The site on this pyridoxamine 5'-phosphate oxidase family protein from Actinomycetes poses a problem of mixed chemistry. Several arginines lie beside acidic loop residues, while prolines, leucines and a tryptophan offer nonpolar surface nearby, so a binder faces both charges and an oily patch at once. All structures and binding effects described here are computed, and nothing has been measured.

Target sequence: MPRNNPETVLDSRYSDSEAEALEWPEAARRLAEAELFWVTTLRPDGRPHMTPLLAVWHGGALHFTTGPDERKARNLARHPQCALATGNDLWEEGVGLVVEGEAERVRDTARLSELAEAWAAKYGERWRFAVADGAFVSEPAGRALVFAVAPRVAYGFAKGPFGQTRWRF

Starting minibinder, 80 residues: MTELEKKQEKLKEIKDPAGMLAFIGEMRKIMSVLRERLDEIAEEVGDDPEGNEEYQEVDKERDQFDDVQTLASYLRMMMR

This is the structural model for those sequences.
Amino acid sequence: MPRNNPETVLDSRYSDSEAEALEWPEAARRLAEAELFWVTTLRPDGRPHMTPLLAVWHGGALHFTTGPDERKARNLARHPQCALATGNDLWEEGVGLVVEGEAERVRDTARLSELAEAWAAKYGERWRFAVADGAFVSEPAGRALVFAVAPRVAYGFAKGPFGQTRWRF
Amino acid sequence: MTELEKKQEKLKEIKDPAGMLAFIGEMRKIMSVLRERLDEIAEEVGDDPEGNEEYQEVDKERDQFDDVQTLASYLRMMMR
């Protein structure tokens, strides 16, 4: 399965001589544990839109929510390509991770129920969603659409030693 | 004081996650009403509604409330 065993390349042009490629299972573990992500989507005129949000790594994809009338939801309806990034702001510590792919709507009740449980397990009970009509519901905030982004390409930017790893799926 | 300014001021007063979630709901309702208005304008204009000035103004208003909701969502995340 290409999704579970991507091509992994350390970019020697942008890595310290002692750097090693980050292996995909470790990157996936970091995606599962990271609490805050930034999502980038494209406005109709091509200008990027970027906002922070919570996300859940499940079944080989990052998942996030959005109200149906939010800018990111509207952007994805026209242009499903997006990127999610996570990592700390420290210059010499940690790993930055980027996942690029197409956002696909999750409507299946069984999948949504699994994701609602995953949200509550990761972020706590006050982040538990109900499932109805192909979406999450969080009263009084109402309906939230669920998107899945399976990686098409991913990047890891390790700091100290500096290493750039690319994964192609 | 505009509706947008009233909501920005209200946001400053919210101190708990439940209140923030309710406020997010208020923003989503406003954006839904603006979407309905955009749908009406698009039906009246027909071709290329996004080039229409009124459409652009209402859509800009929706983006302004989206910005307020985004801040509220971020603040709710920080109220762990």

The binder meets the site mainly through helices 2 and 3. Each mutant is built on and compared with the baseline, the best design so far.

## Mutant 1

R35S in helix 2 and M77I in helix 3 are favored by the calculation, and both enter the baseline. Serine trades a salt bridge with target D69 for a hydrogen bond. Isoleucine stays against target L54 and W127 and touches L36 instead of L53. Its branched shape may suit this nonpolar patch, though either change could supply the gain.

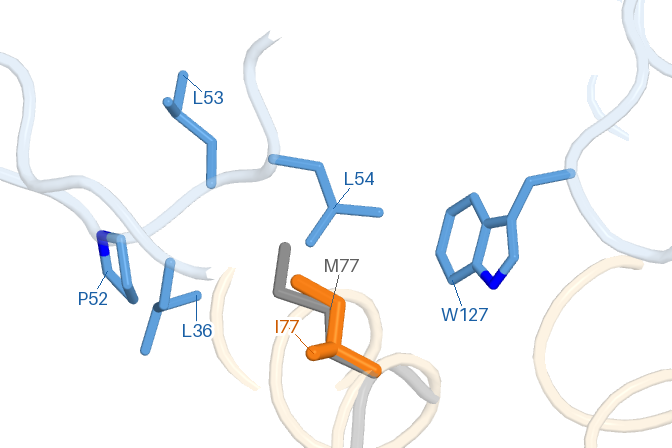
M77I near target L36, L53, L54 and W127, with the old side chain gray, the new one orange and target residues blue. The close-ups each come from a single predicted structure, whose polar contacts are dashed; the text counts only contacts that most of the models share.

## Mutant 2

With A22F in helix 2 and R62E in helix 3, the design is expected to be a much weaker binder. In the baseline, binder A22 grazes target P140, and binder R62 lies against the like-charged target R74. Glutamate looks complementary there, but the mutant has no reliable predicted placement, so contacts cannot explain the loss.

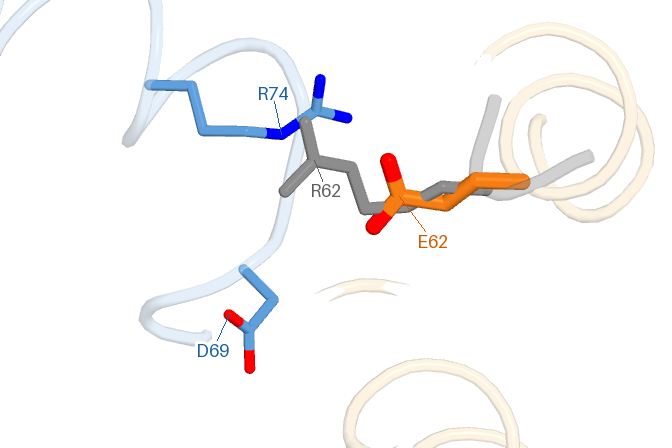
R62E laid onto the baseline pose, beside target D69 and R74.

## Mutant 3

D66S and Y74F, both in helix 3, are disfavored by the calculation. Serine keeps the hydrogen bond to the target R71 backbone but stops packing against E70 and R71, while phenylalanine still covers target P52. Salt bridges to target E70 and E35 also disappear elsewhere, which may add to the cost.

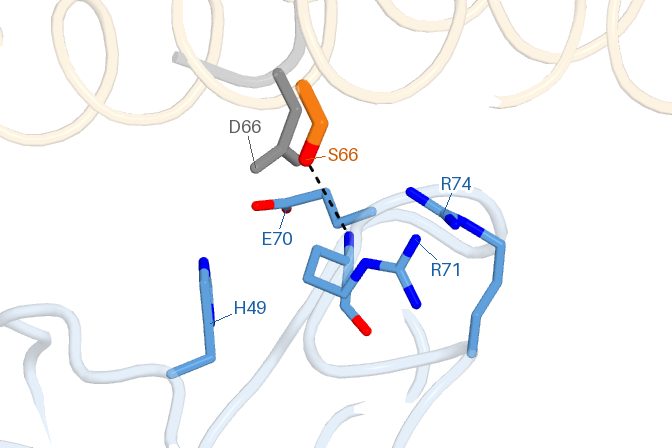
D66S with target H49, E70, R71 and R74.

## Mutant 4

Combining the reversion I77M with R80E at the binder's tail is expected to give a weaker binder. Methionine retains all of isoleucine's partners and adds target L53. Glutamate pairs with target R126, giving up the E35 salt bridge and the bond to the R126 backbone. The charge reversal seems the likelier cause, but is not isolated.

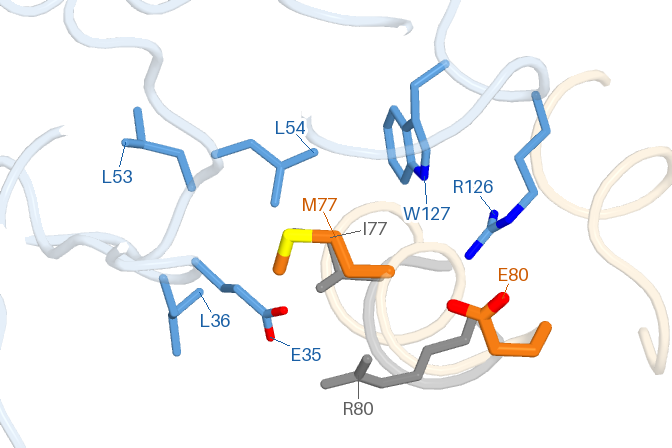
I77M and R80E with target E35, L53, R126 and W127.

## Mutant 5

R28L in helix 2, together with R80K, is strongly disfavored by the calculation, and no dependable pose emerges. Binder R28 forms a salt bridge with target E70 and a hydrogen bond to the A141 backbone. Leucine can make neither, plausibly a greater loss than at the tail, where lysine preserves the charge.

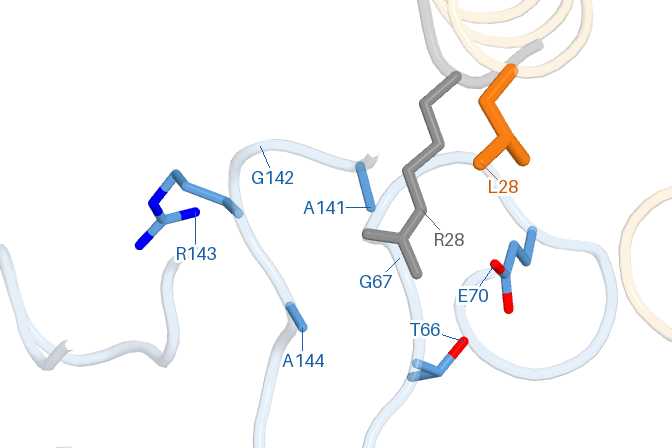
R28L among target G67, E70, A141 and G142.

## Mutant 6

E50I, in a binder loop, and D63R, in helix 3, are expected to make a far weaker binder, whose position on the target is uncertain. In the baseline, binder E50 only brushes target R78, whereas binder D63 pairs with target R71 and R74. Another arginine there would probably turn attraction into repulsion.

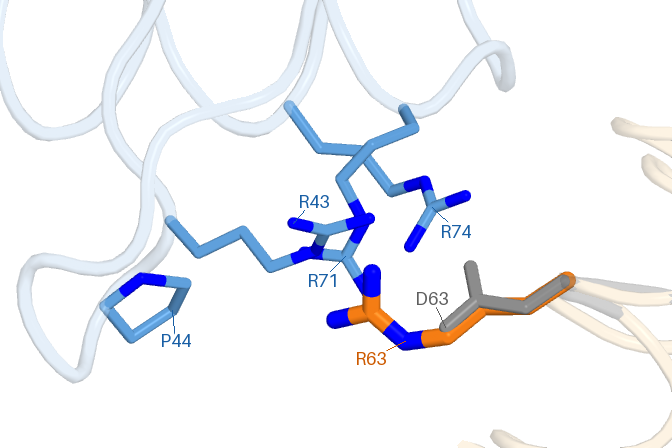
D63R superimposed on the baseline pose, near target R43, R71 and R74.

## Mutant 7

For L21F in helix 2 plus D63N, the calculation favors the baseline. Phenylalanine extends the contact with target P140 and A141 to S138 and E139. Asparagine replaces the salt bridges to target R71 and R74 with hydrogen bonds, and binder D59 also loses its bridge to target R71. The lost charge pairing may outweigh the added packing.

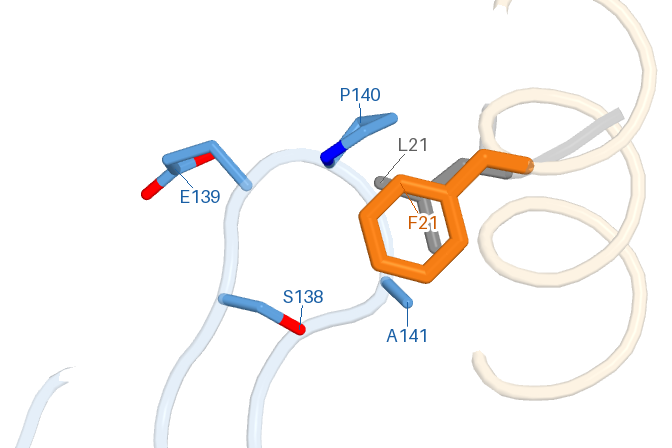
L21F against target S138, E139, P140 and A141.

## Mutant 8

The pair L21V and Y74Q is heavily disfavored by the calculation. Valine still meets target P140 and A141, and glutamine stays on target P52, adding a bond to its backbone. Binder P17 leaves target R126. Both new side chains offer less nonpolar surface, but the contacts hardly explain so large a drop.

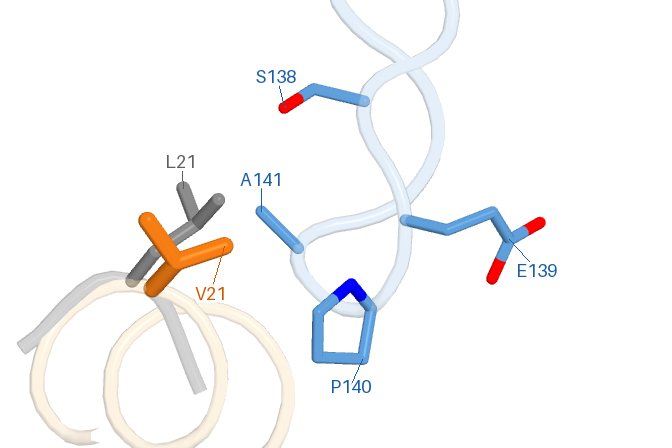
L21V beside the target stretch from S138 to A141.

## Mutant 9

S32Y in helix 2 and R76W in helix 3 are expected to produce a much weaker binder. Tyrosine, like serine, scarcely reaches target D69, and tryptophan remains against target W127 with a backbone hydrogen bond to R126. The damage may be indirect: binder Q69 loses its hold on target E70, and binder P17 on target R126.

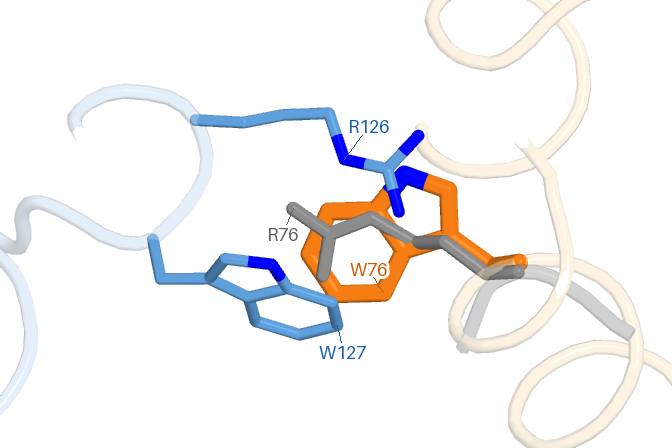
R76W next to target R126 and W127.

## Mutant 10

Together, R62Q and D66W are strongly disfavored by the calculation, leaving no trustworthy model of the complex. Each removes a like-charge pairing, with target R74 and E70 respectively. However, binder D66 also bonds to the target R71 backbone, and tryptophan is probably unable to reproduce that close fit.

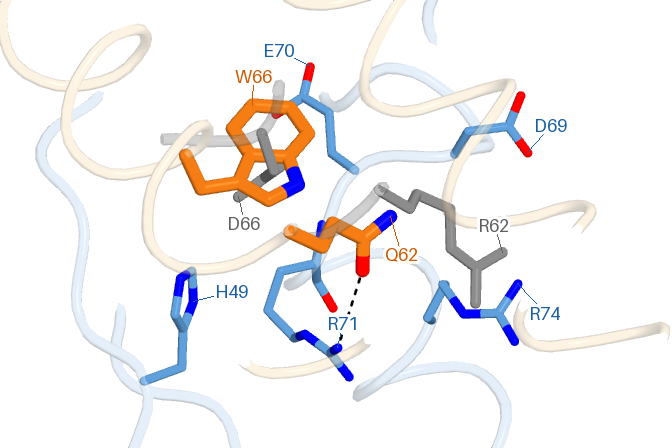
D66W and R62Q with target D69, E70, R71 and R74.

## Mutant 11

A design carrying L21W and R80Y is expected to be a weaker binder. Tryptophan keeps target P140 and A141 and adds packing and hydrogen bonds at S138. Tyrosine rests on target R126 and W127 but forfeits the E35 salt bridge, and binder P17 leaves target R126. Those losses may exceed the gains.

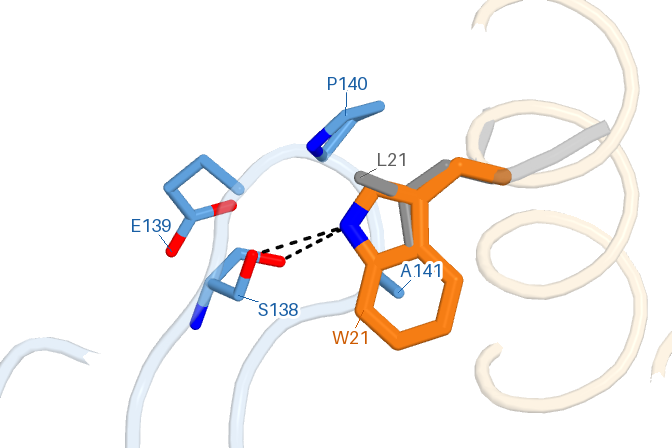
L21W alongside target S138, P140 and A141.

## Mutant 12

R28W with R62Y is expected to give a stronger binder, and both changes join the baseline. Tryptophan lies on target G67, A141 and G142, with a hydrogen bond to E70 replacing the salt bridge. Tyrosine removes a positive charge beside target R74, packs against D69, R71 and R74, and bonds to the backbone from D69 to R71.

Binder S32 and S35 gain hydrogen bonds, while binder D59 and D63 lose their bridges to target R74. Rings bearing polar groups seem to suit this exposed backbone, though the credit cannot be divided.

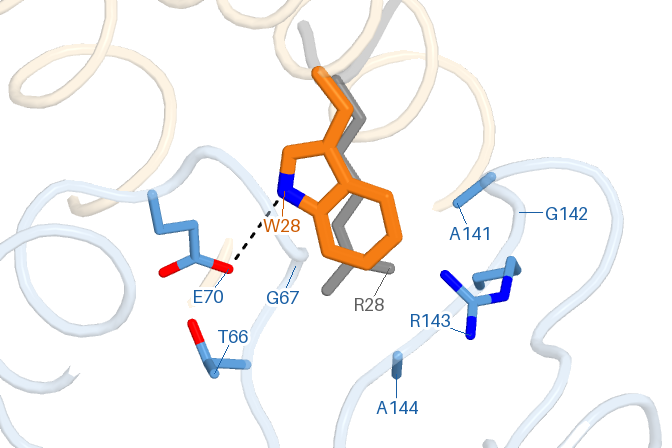
R28W with target G67, E70, A141 and G142.

## Mutant 13

L38V in helix 2 and D66Y are sharply disfavored by the calculation, which cannot place the mutant reliably. Valine shortens a side chain that leans on target R74. Tyrosine replaces the aspartate bonded to the target R71 backbone, again suggesting little room for a ring there.

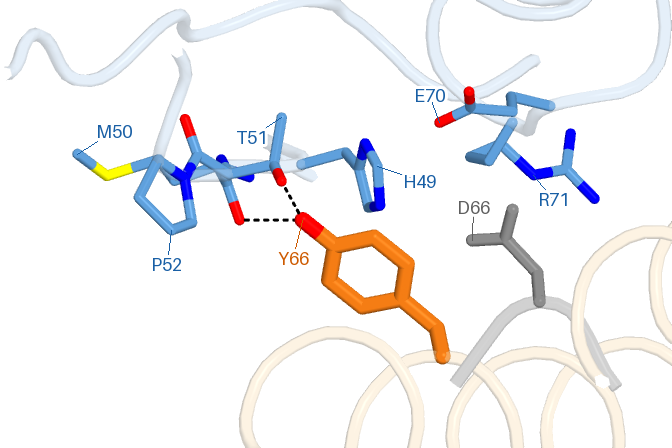
D66Y near target H49, T51, E70 and R71.

## Mutant 14

With L38E and the helix 3 change T70Y, a weaker binder is expected. Glutamate converts packing on target R74 into a salt bridge, and tyrosine reaches target P52 as well as T51. Binder S35, however, loses its hydrogen bond to target R74 and its packing on D69, so the new bridge may come at a neighbor's expense.

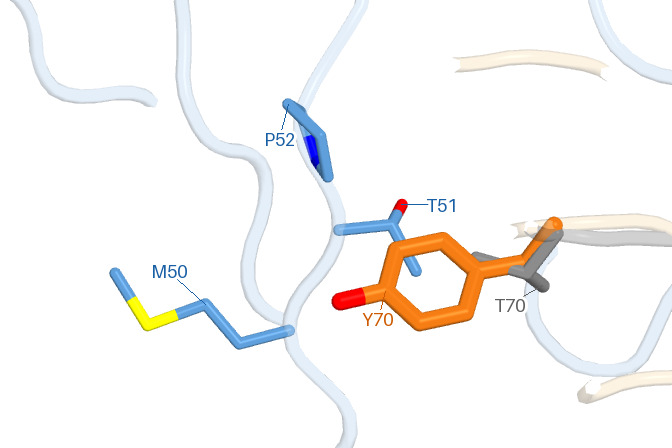
T70Y beside target M50, T51 and P52.

## Mutant 15

W28Y and M79Y, the latter ending helix 3, leave predicted binding about the same, and the baseline stands. Binder Y28 preserves packing on target G67 and A141 and the hydrogen bond to E70, although some neighboring contacts lapse. Either side chain at binder position 79 merely skims target R126.

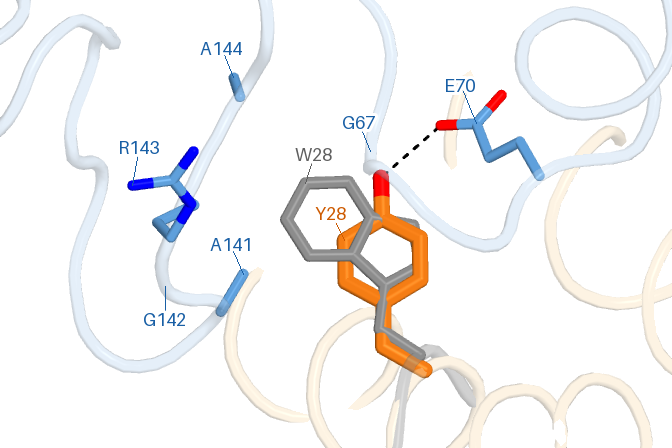
W28Y with target G67, E70, A141 and G142.

## Mutant 16

Y55T and D66E, both in helix 3, are expected to yield a far weaker binder, with no convincing pose. Binder Y55 has only marginal contact with target R74, so suspicion falls on D66E. Glutamate keeps the charge, but its extra length may spoil the bond to the target R71 backbone.

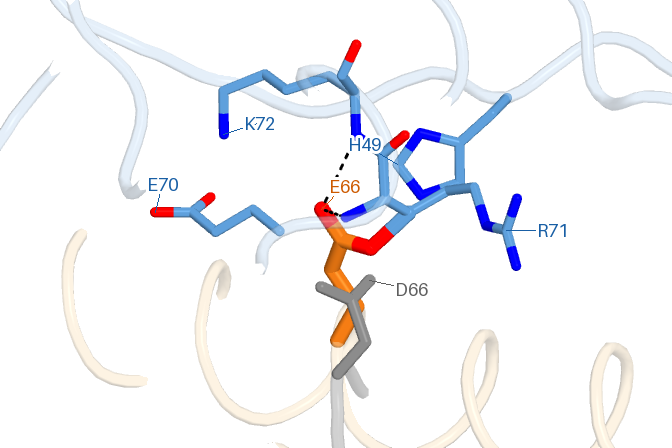
D66E near target H49, E70, R71 and K72.

## What the predictions favor

The best design is mutant 12, which carries R28W, R35S, R62Y and M77I and is expected to be a much stronger binder than the start.

Final sequence: MTELEKKQEKLKEIKDPAGMLAFIGEMWKIMSVLSERLDEIAEEVGDDPEGNEEYQEVDKEYDQFDDVQTLASYLRIMMR

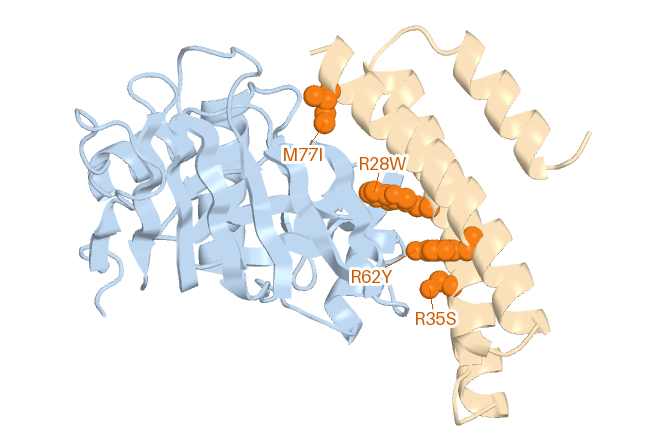
The final complex, with the target pale blue, the binder pale orange and side chains that differ from the start as orange spheres.

Because changes come in pairs, preferences at single positions are inferences. Around target D69 to R74, the predictions favor aromatic side chains that also form hydrogen bonds: tryptophan or tyrosine at binder position 28 and tyrosine at 62, with serine nearby at 35. They favor keeping binder D63 facing the target arginines, and binder D66 on the target R71 backbone despite the neighboring negative charge.

On the nonpolar surfaces, they favor binder L21 on target P140, binder Y74 on target P52 and binder I77 on target L54 and W127, with binder R80 reaching target E35 at the tail. They argue against resizing binder D66, removing the charge at 63 or 80, placing a purely nonpolar residue at 28, or adding bulk at 21, 70 or 76 simply to cover more surface.